# Nanobody design against a gammaproteobacterial nucleotidyltransferase domain

Target, from a polymerase beta nucleotidyltransferase domain-containing protein: MIVLEVEYLNQVRSILRDWVPNCEVWAFGSRVHQRGLKPFSDLDLVFITEQPLDEAYCGMIKEAFSESDLPIRVDIADWSLLSDSFRELILKEHERIQ

Starting nanobody: QVQLVESGGGLVQAGGSLRLSCAASGIIVSGIIVAWYRQDPGKQRALVARIPASGRTKYDDSVKGRFTISRDNAKNTVHLQMNSLKPEDTAVYYCNAADFDLYRAYWGQGTQVTVSS

Folding the sequences together gives this model.
Amino acid sequence: MIVLEVEYLNQVRSILRDWVPNCEVWAFGSRVHQRGLKPFSDLDLVFITEQPLDEAYCGMIKEAFSESDLPIRVDIADWSLLSDSFRELILKEHERIQ
Amino acid sequence: QVQLVESGGGLVQAGGSLRLSCAASGIIVSGIIVAWYRQDPGKQRALVARIPASGRTKYDDSVKGRFTISRDNAKNTVHLQMNSLKPEDTAVYYCNAADFDLYRAYWGQGTQVTVSS
């Protein structure tokens, strides 16, 4: 379960559908495992990529989240760029959002 | 090879209108994200208007109700209708397209809009 208002989750899904409709995306971090969760905690997302996303394209996705009405920041990680140890942590506790 | 070519800029008096056009080749504008950005001297480009594939259009607050972004899929063209122009709208305007299948974004060379008092 992702701990975030449904309205905000729907906005997140809408942006993801616009920019990366064919990419599997997981939520992880405190909004999933709920340790250290605060009202304005970031939403941590990872794009399940086979190769790194183009940096300029990824920047436009981050801009789209920044331009939104969301009251929290959305952090985007690229699976292809993550260490094996970080991937293992995410695998233990994540929720698919797309 | 993808190309975006802007046209329709120029000098106009305050209160006037301009219609910017962006002709695309090498990419199909239907079903992708298209946008117009502006750049003021010494600043980074700023979003003016965007149409995602879903059609839920986004406008910067300063242009809401005055500008309309649209796409003409038959002509493979993106437009920005600019009404009630103000001197503050003076900038270089850039067409932008983002292809979510290739994860690539493309820019035109820009067109100058100058609004006189």

The site comprised the target's helical residues D18, W19, Y57, M60, E63 and E67 and its loop residues V20, P21, N22, L53 and D54. It offered the binder a hydrophobic patch bordered by acidic side chains. Numbering runs sequentially along each chain, not by an antibody scheme.

Nothing was measured: all structures and outcomes came from computational prediction.

## Trial 1: S54D and F100L

Together, S54D and F100L were predicted to impair binding relative to the starting design. In CDR2, S54 had hydrogen bonded to target D18, and aspartate put a probably repulsive negative charge there. In CDR3, L100 kept phenylalanine's contacts with target W19 and P21, but the binder's R104 lost its salt bridge to target D54.

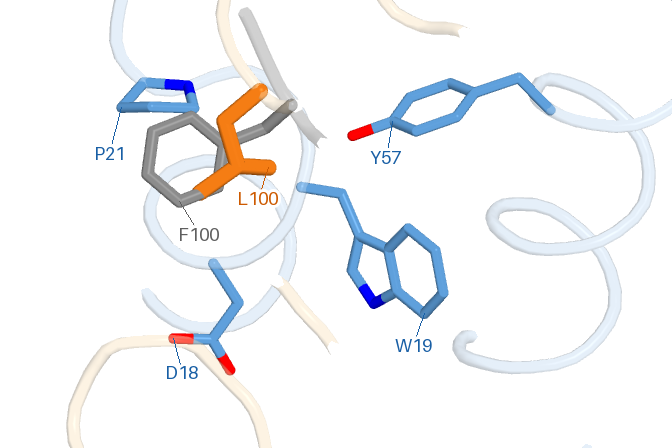
F100L near target D18, W19, P21 and Y57, with the old side chain gray, the new one orange and target residues blue. Only one of the repeated predictions is pictured each time, with dashes for its possible hydrogen bonds; the description keeps to bonds found in a majority of the models.

## Trial 2: I33K and D101Y

The I33K and D101Y variant was expected to be a weaker binder. In CDR1, K33 kept isoleucine's contact with target W19 and added a salt bridge to D18, while Y101 gave up a hydrogen bond to target N22. The binder's R50 lost both its partners, W19 and E67, which may have outweighed the new charge pair.

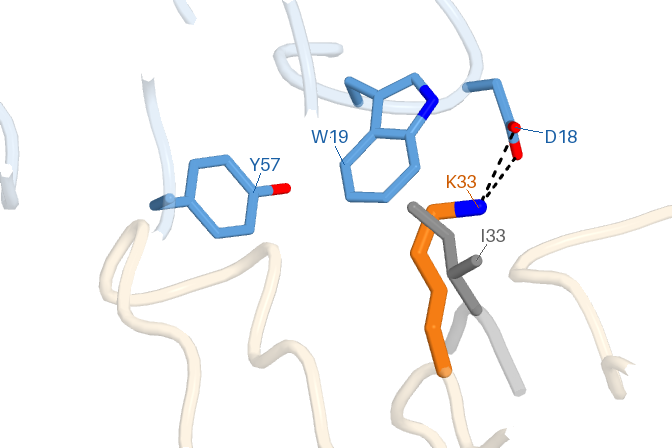
I33K with target D18, W19 and Y57.

## Trial 3: R50G and R104E

Combining R50G with R104E gave a large predicted loss, and the model could not place the binder reliably. R50 in CDR2 had rested on target W19 and paired with E67, while R104 had paired with target D54. Removing one positive charge and reversing the other probably suited this acidic surface poorly.

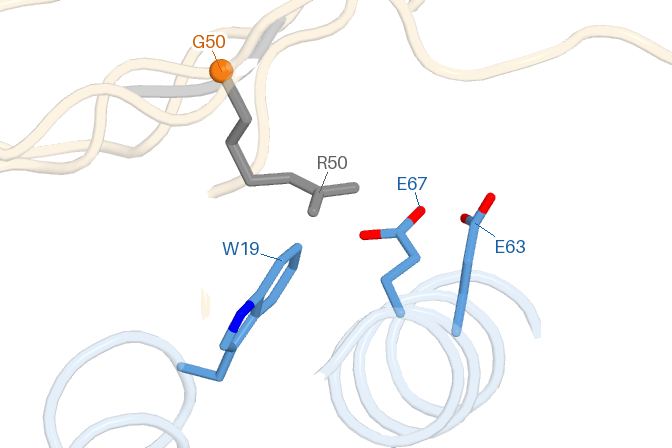
R50G laid onto the earlier design's pose, with target W19, E63 and E67.

## Trial 4: S54H and R104N

S54H with R104N was predicted to impair binding. H54 still hydrogen bonded to target D18 and also lay against R17. Shorter, neutral N104 only grazed target D54 and Y57, so the missing salt bridge was a plausible cause, though neither change was tested alone.

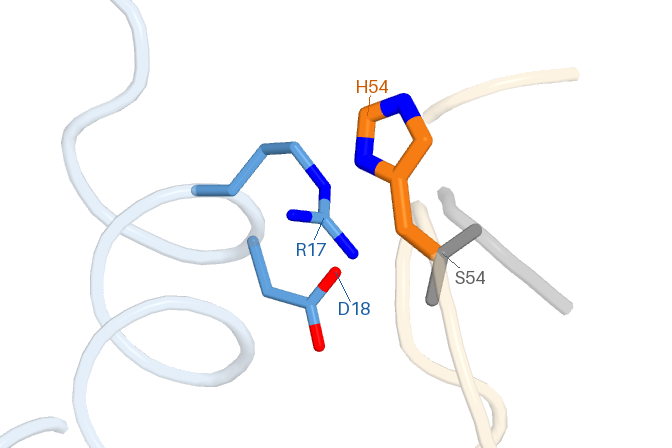
S54H beside target R17 and D18.

## Trial 5: R50F and F100Y

R50F and F100Y left predicted binding about the same and were not kept. F50 gave up the salt bridge to target E67 but packed against D18 and W19, while Y100 retained P21 and lost W19. New contacts may have compensated, including a salt bridge from the binder's framework R45 to target E63.

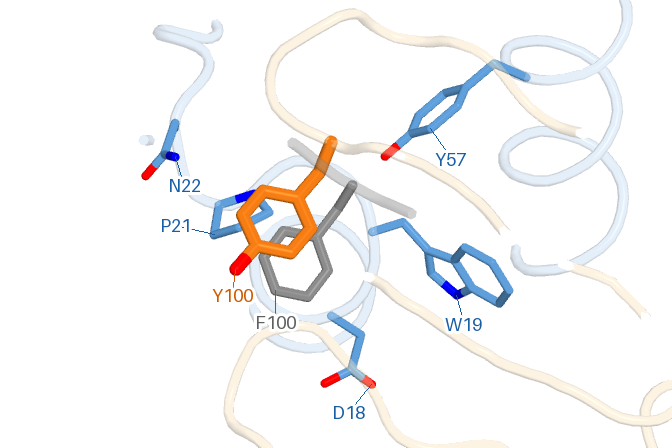
F100Y with target D18, W19, P21, N22 and Y57.

## Trial 6: R50N

On its own, R50N caused a large predicted loss, leaving no trustworthy binding pose. Asparagine is probably too short and polar either to cover target W19 or to reach E67. Phenylalanine in trial 5 had at least kept the packing.

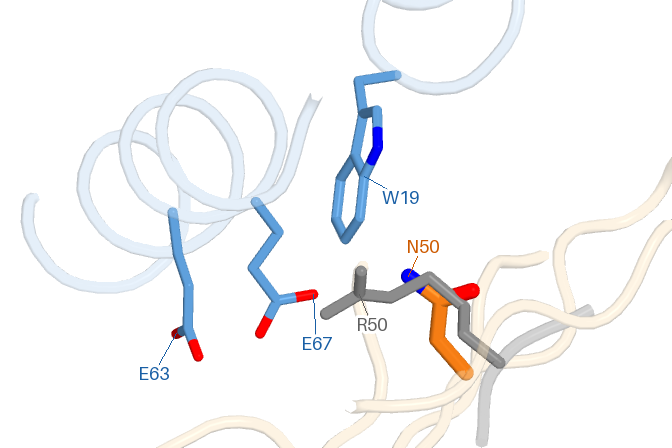
R50N near target W19, E63 and E67.

## Trial 7: R50K and F100Y

With R50K and F100Y, the nanobody was expected to be a much weaker binder. Its position on the target became uncertain. F100Y had been tolerated alongside F50, suggesting that positive charge at position 50 was not enough. Lysine lacks the flat group that arginine or phenylalanine can lay against target W19.

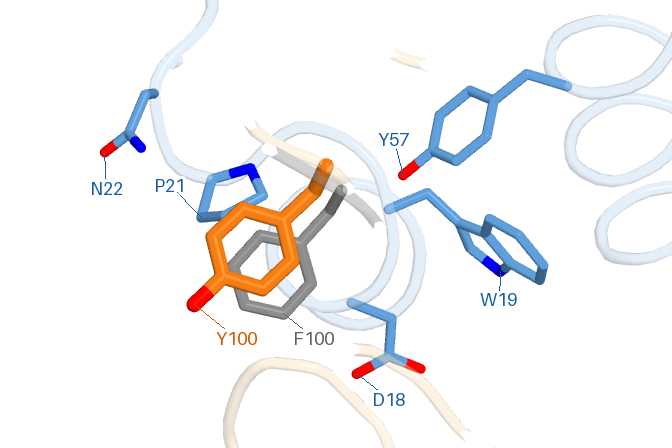
F100Y among target D18, W19, P21, N22 and Y57.

## Trial 8: Y103S

The single change Y103S was predicted to impair binding. This CDR3 tyrosine had packed against target V20, L53 and Y57, and serine reached only the last two. A small polar side chain probably left the hydrophobic patch underfilled.

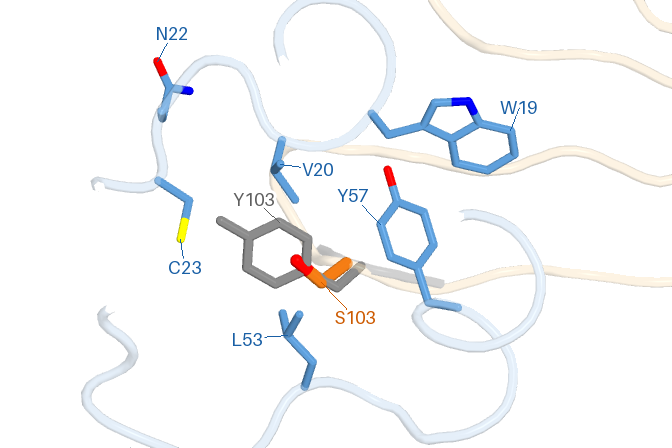
Y103S with target W19, V20, N22, C23, L53 and Y57.

## Trial 9: R56T and D101L

R56T plus D101L brought no clear predicted gain or loss, and neither was carried forward. In CDR2, T56 lost arginine's hydrogen bond to target S14 and salt bridge to D18. L101 merely brushed target N22, where aspartate had hydrogen bonded. Either these bonds contributed little or the two changes offset each other.

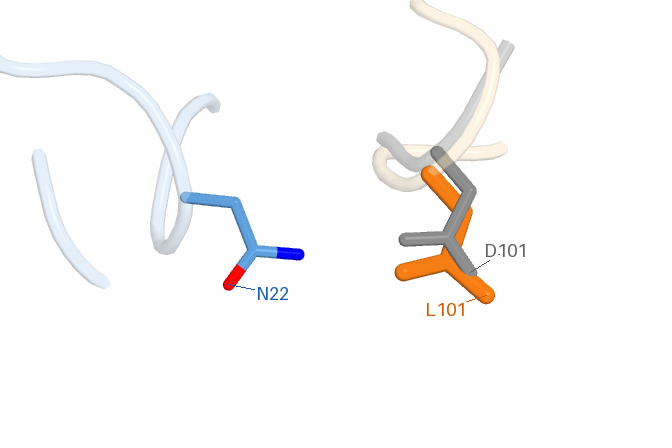
D101L beside target N22.

## Trial 10: D99Y

D99Y produced a predicted loss. Both side chains at this CDR3 position made only marginal contact with target Y57, so the contacts did not explain the result. Aspartate may have helped shape the loop.

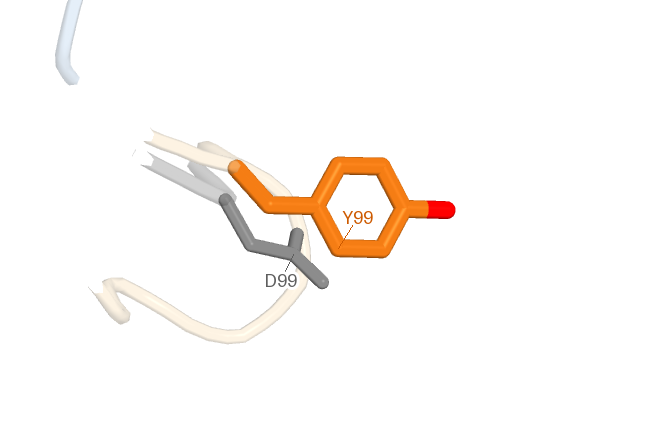
D99Y, with no target residue close enough to be drawn.

## Trial 11: G31D and D101I

G31D with D101I was predicted to improve binding, and this variant became the best design so far. Position 31 in CDR1 had no lasting target contact before or after, and I101 traded the hydrogen bond to target N22 for a glancing touch. That bond was evidently dispensable, but the contacts did not account for the gain.

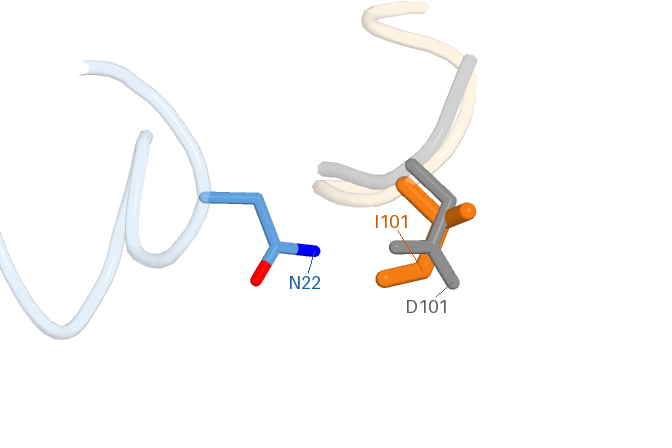
D101I beside target N22.

## Trial 12: I33L and P52L

Against the new best design, the I33L and P52L variant was expected to be a weaker binder. L33 still met target W19, and L52 in CDR2 still met D18. However, the binder's R50 lost its salt bridge to E67 and S54 its hydrogen bond to D18, perhaps because the reshaped side chains disturbed their neighbors.

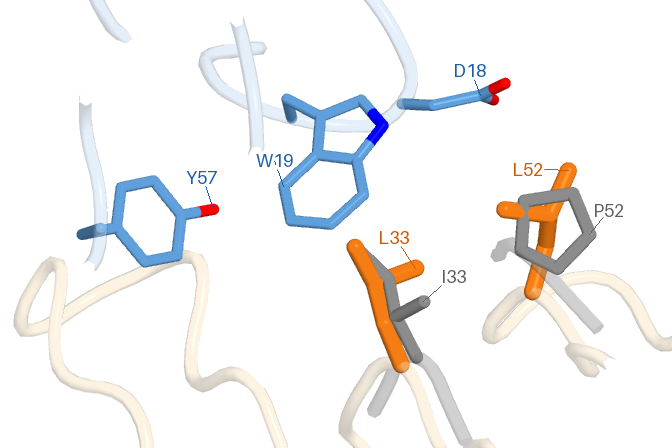
I33L and P52L with target D18, W19 and Y57.

## Trial 13: A98R and R104K

A large predicted loss followed A98R and R104K. In CDR3, A98 had sat against target W19. Arginine instead packed on Y57 and took over the salt bridge to target D54, which K104 hardly reached. The pose shifted, separating the binder's I33 from W19 and R50 from E67, possibly because position 98 had little room.

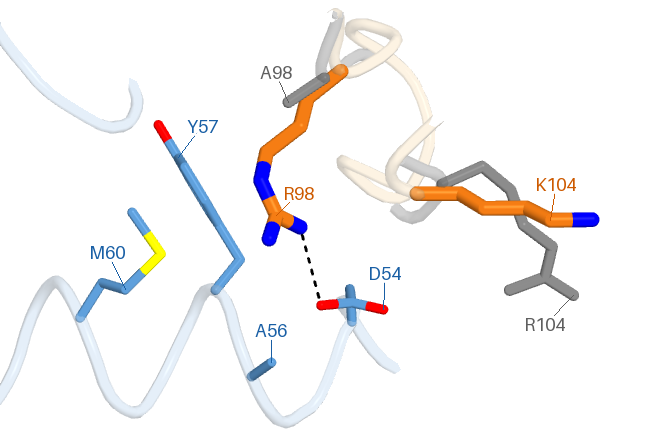
A98R and R104K, with the old binder laid onto the new pose, near target D54, A56, Y57 and M60.

## Trial 14: D99M and Y103L

D99M and Y103L were predicted to impair binding severely. M99, like aspartate, scarcely met target Y57. L103 kept Y57 but lost V20 and L53, and the binder's F100 came off target W19. CDR3 seemed less well seated, though either change could have been responsible.

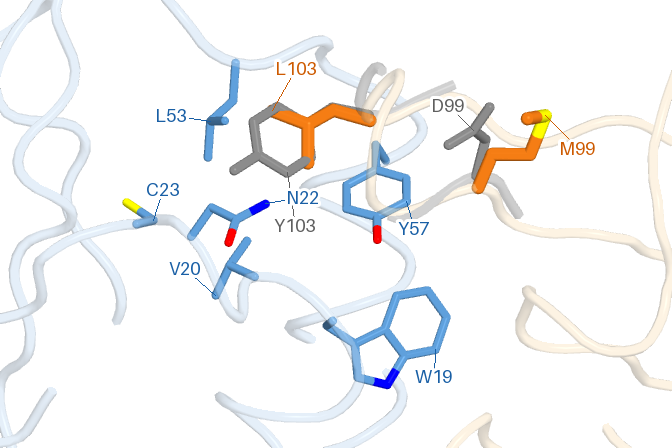
Y103L and D99M with target W19, V20, N22, C23, L53 and Y57.

## Trial 15: S54Q and D99L

The variant carrying S54Q and D99L was expected to be a far weaker binder, and no dependable pose emerged. S54 had hydrogen bonded to target D18, whereas D99 had only skimmed Y57. The cause was unresolved, but every replacement of D99 had now accompanied a predicted loss.

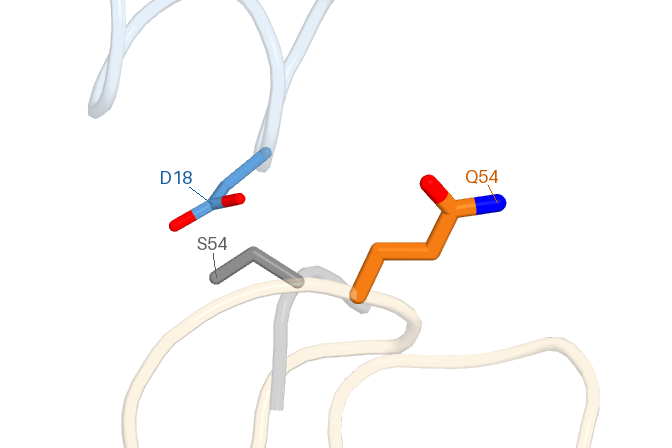
S54Q beside target D18.

## Trial 16: R50Y and A98V

Pairing R50Y with A98V led to a large predicted loss, with no credible arrangement of the complex. Both original residues had contacted target W19, and R50 had also paired with E67. Phenylalanine had been tolerated at position 50, so tyrosine's hydroxyl or valine's added bulk may have been the obstacle.

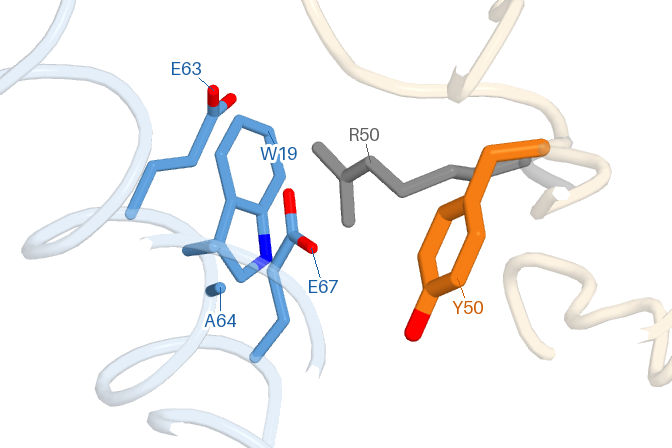
R50Y laid onto the earlier design's pose, with target W19, E63, A64 and E67.

## Trial 17: I33V and Y103H

I33V combined with Y103H was predicted to impair binding. V33 kept target W19 and added D18. H103 held target L53 and Y57 but lost V20, as serine had, again suggesting that a polar residue covered this patch incompletely.

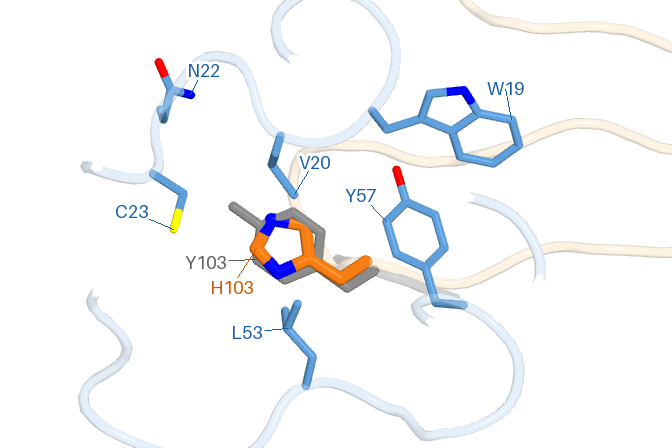
Y103H with target W19, V20, N22, C23, L53 and Y57.

## Trial 18: P52Y

P52Y alone gave a predicted gain and was carried forward into the best design so far. Proline had touched only target D18, while tyrosine packed against both D18 and W19. The binder's S54 lost a hydrogen bond to D18, but the broader aromatic contact, which leucine had not provided, apparently outweighed it.

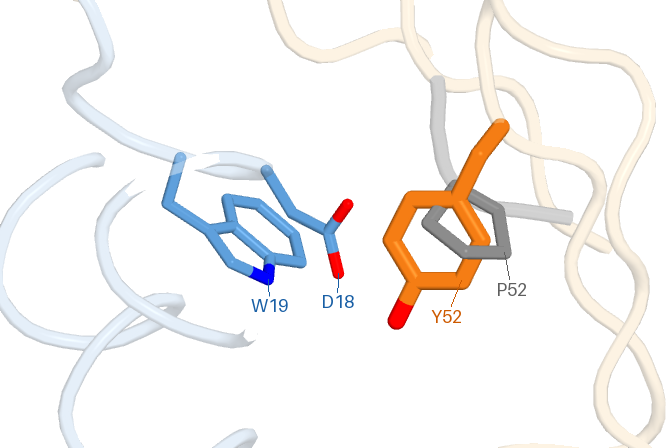
P52Y with target D18 and W19.

## Trial 19: I32S and Y103L

With I32S and Y103L, the nanobody was expected to be a stronger binder, and both changes were kept. Position 32 in CDR1 made no persistent target contact either way. Unlike in trial 14, L103 reached all of target V20, L53 and Y57, and the binder's R104 added packing against target D54. Leucine's fit seemed to depend on its surroundings, here including D99 and Y52, and neither change could be credited alone.

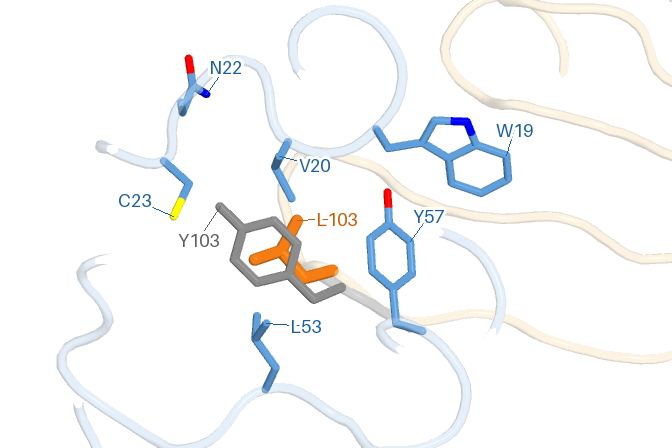
Y103L among target W19, V20, N22, C23, L53 and Y57.

## What the target wants from a binder

The best design overall carried G31D, I32S, P52Y, D101I and Y103L. Its interface was modelled with confidence, and it was expected to be a much stronger binder than the start.

Final nanobody: QVQLVESGGGLVQAGGSLRLSCAASGIIVSDSIVAWYRQDPGKQRALVARIYASGRTKYDDSVKGRFTISRDNAKNTVHLQMNSLKPEDTAVYYCNAADFILLRAYWGQGTQVTVSS

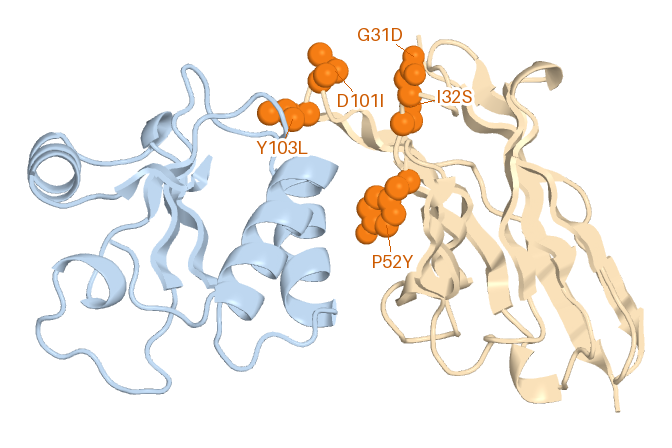
The final complex, with the target pale blue, the binder pale orange and side chains that differ from the start as orange spheres.

The predictions favored surrounding target W19 with the binder's I33, R50, F100 and an aromatic Y52. Position 103 did best with a large hydrophobic side chain spanning target V20, L53 and Y57, either tyrosine or, in a suitable context, leucine. The binder's N96, A105 and W107 completed the packing at target M60.

At the acidic border, the predictions favored arginine at position 50, for target E67, and at 104, for target D54. The binder's R56 paired with D18 but appeared more replaceable, and the hydrogen bond from position 101 to target N22 was unnecessary.

The predictions argued against small or polar residues at position 103 and against replacing D99, despite its minimal contact. Most substitutions at position 50 also fared badly, with phenylalanine the only tolerated alternative. On the evidence of paired changes alone, they also discouraged bulk at position 98 and negative charge facing target D18 or D54.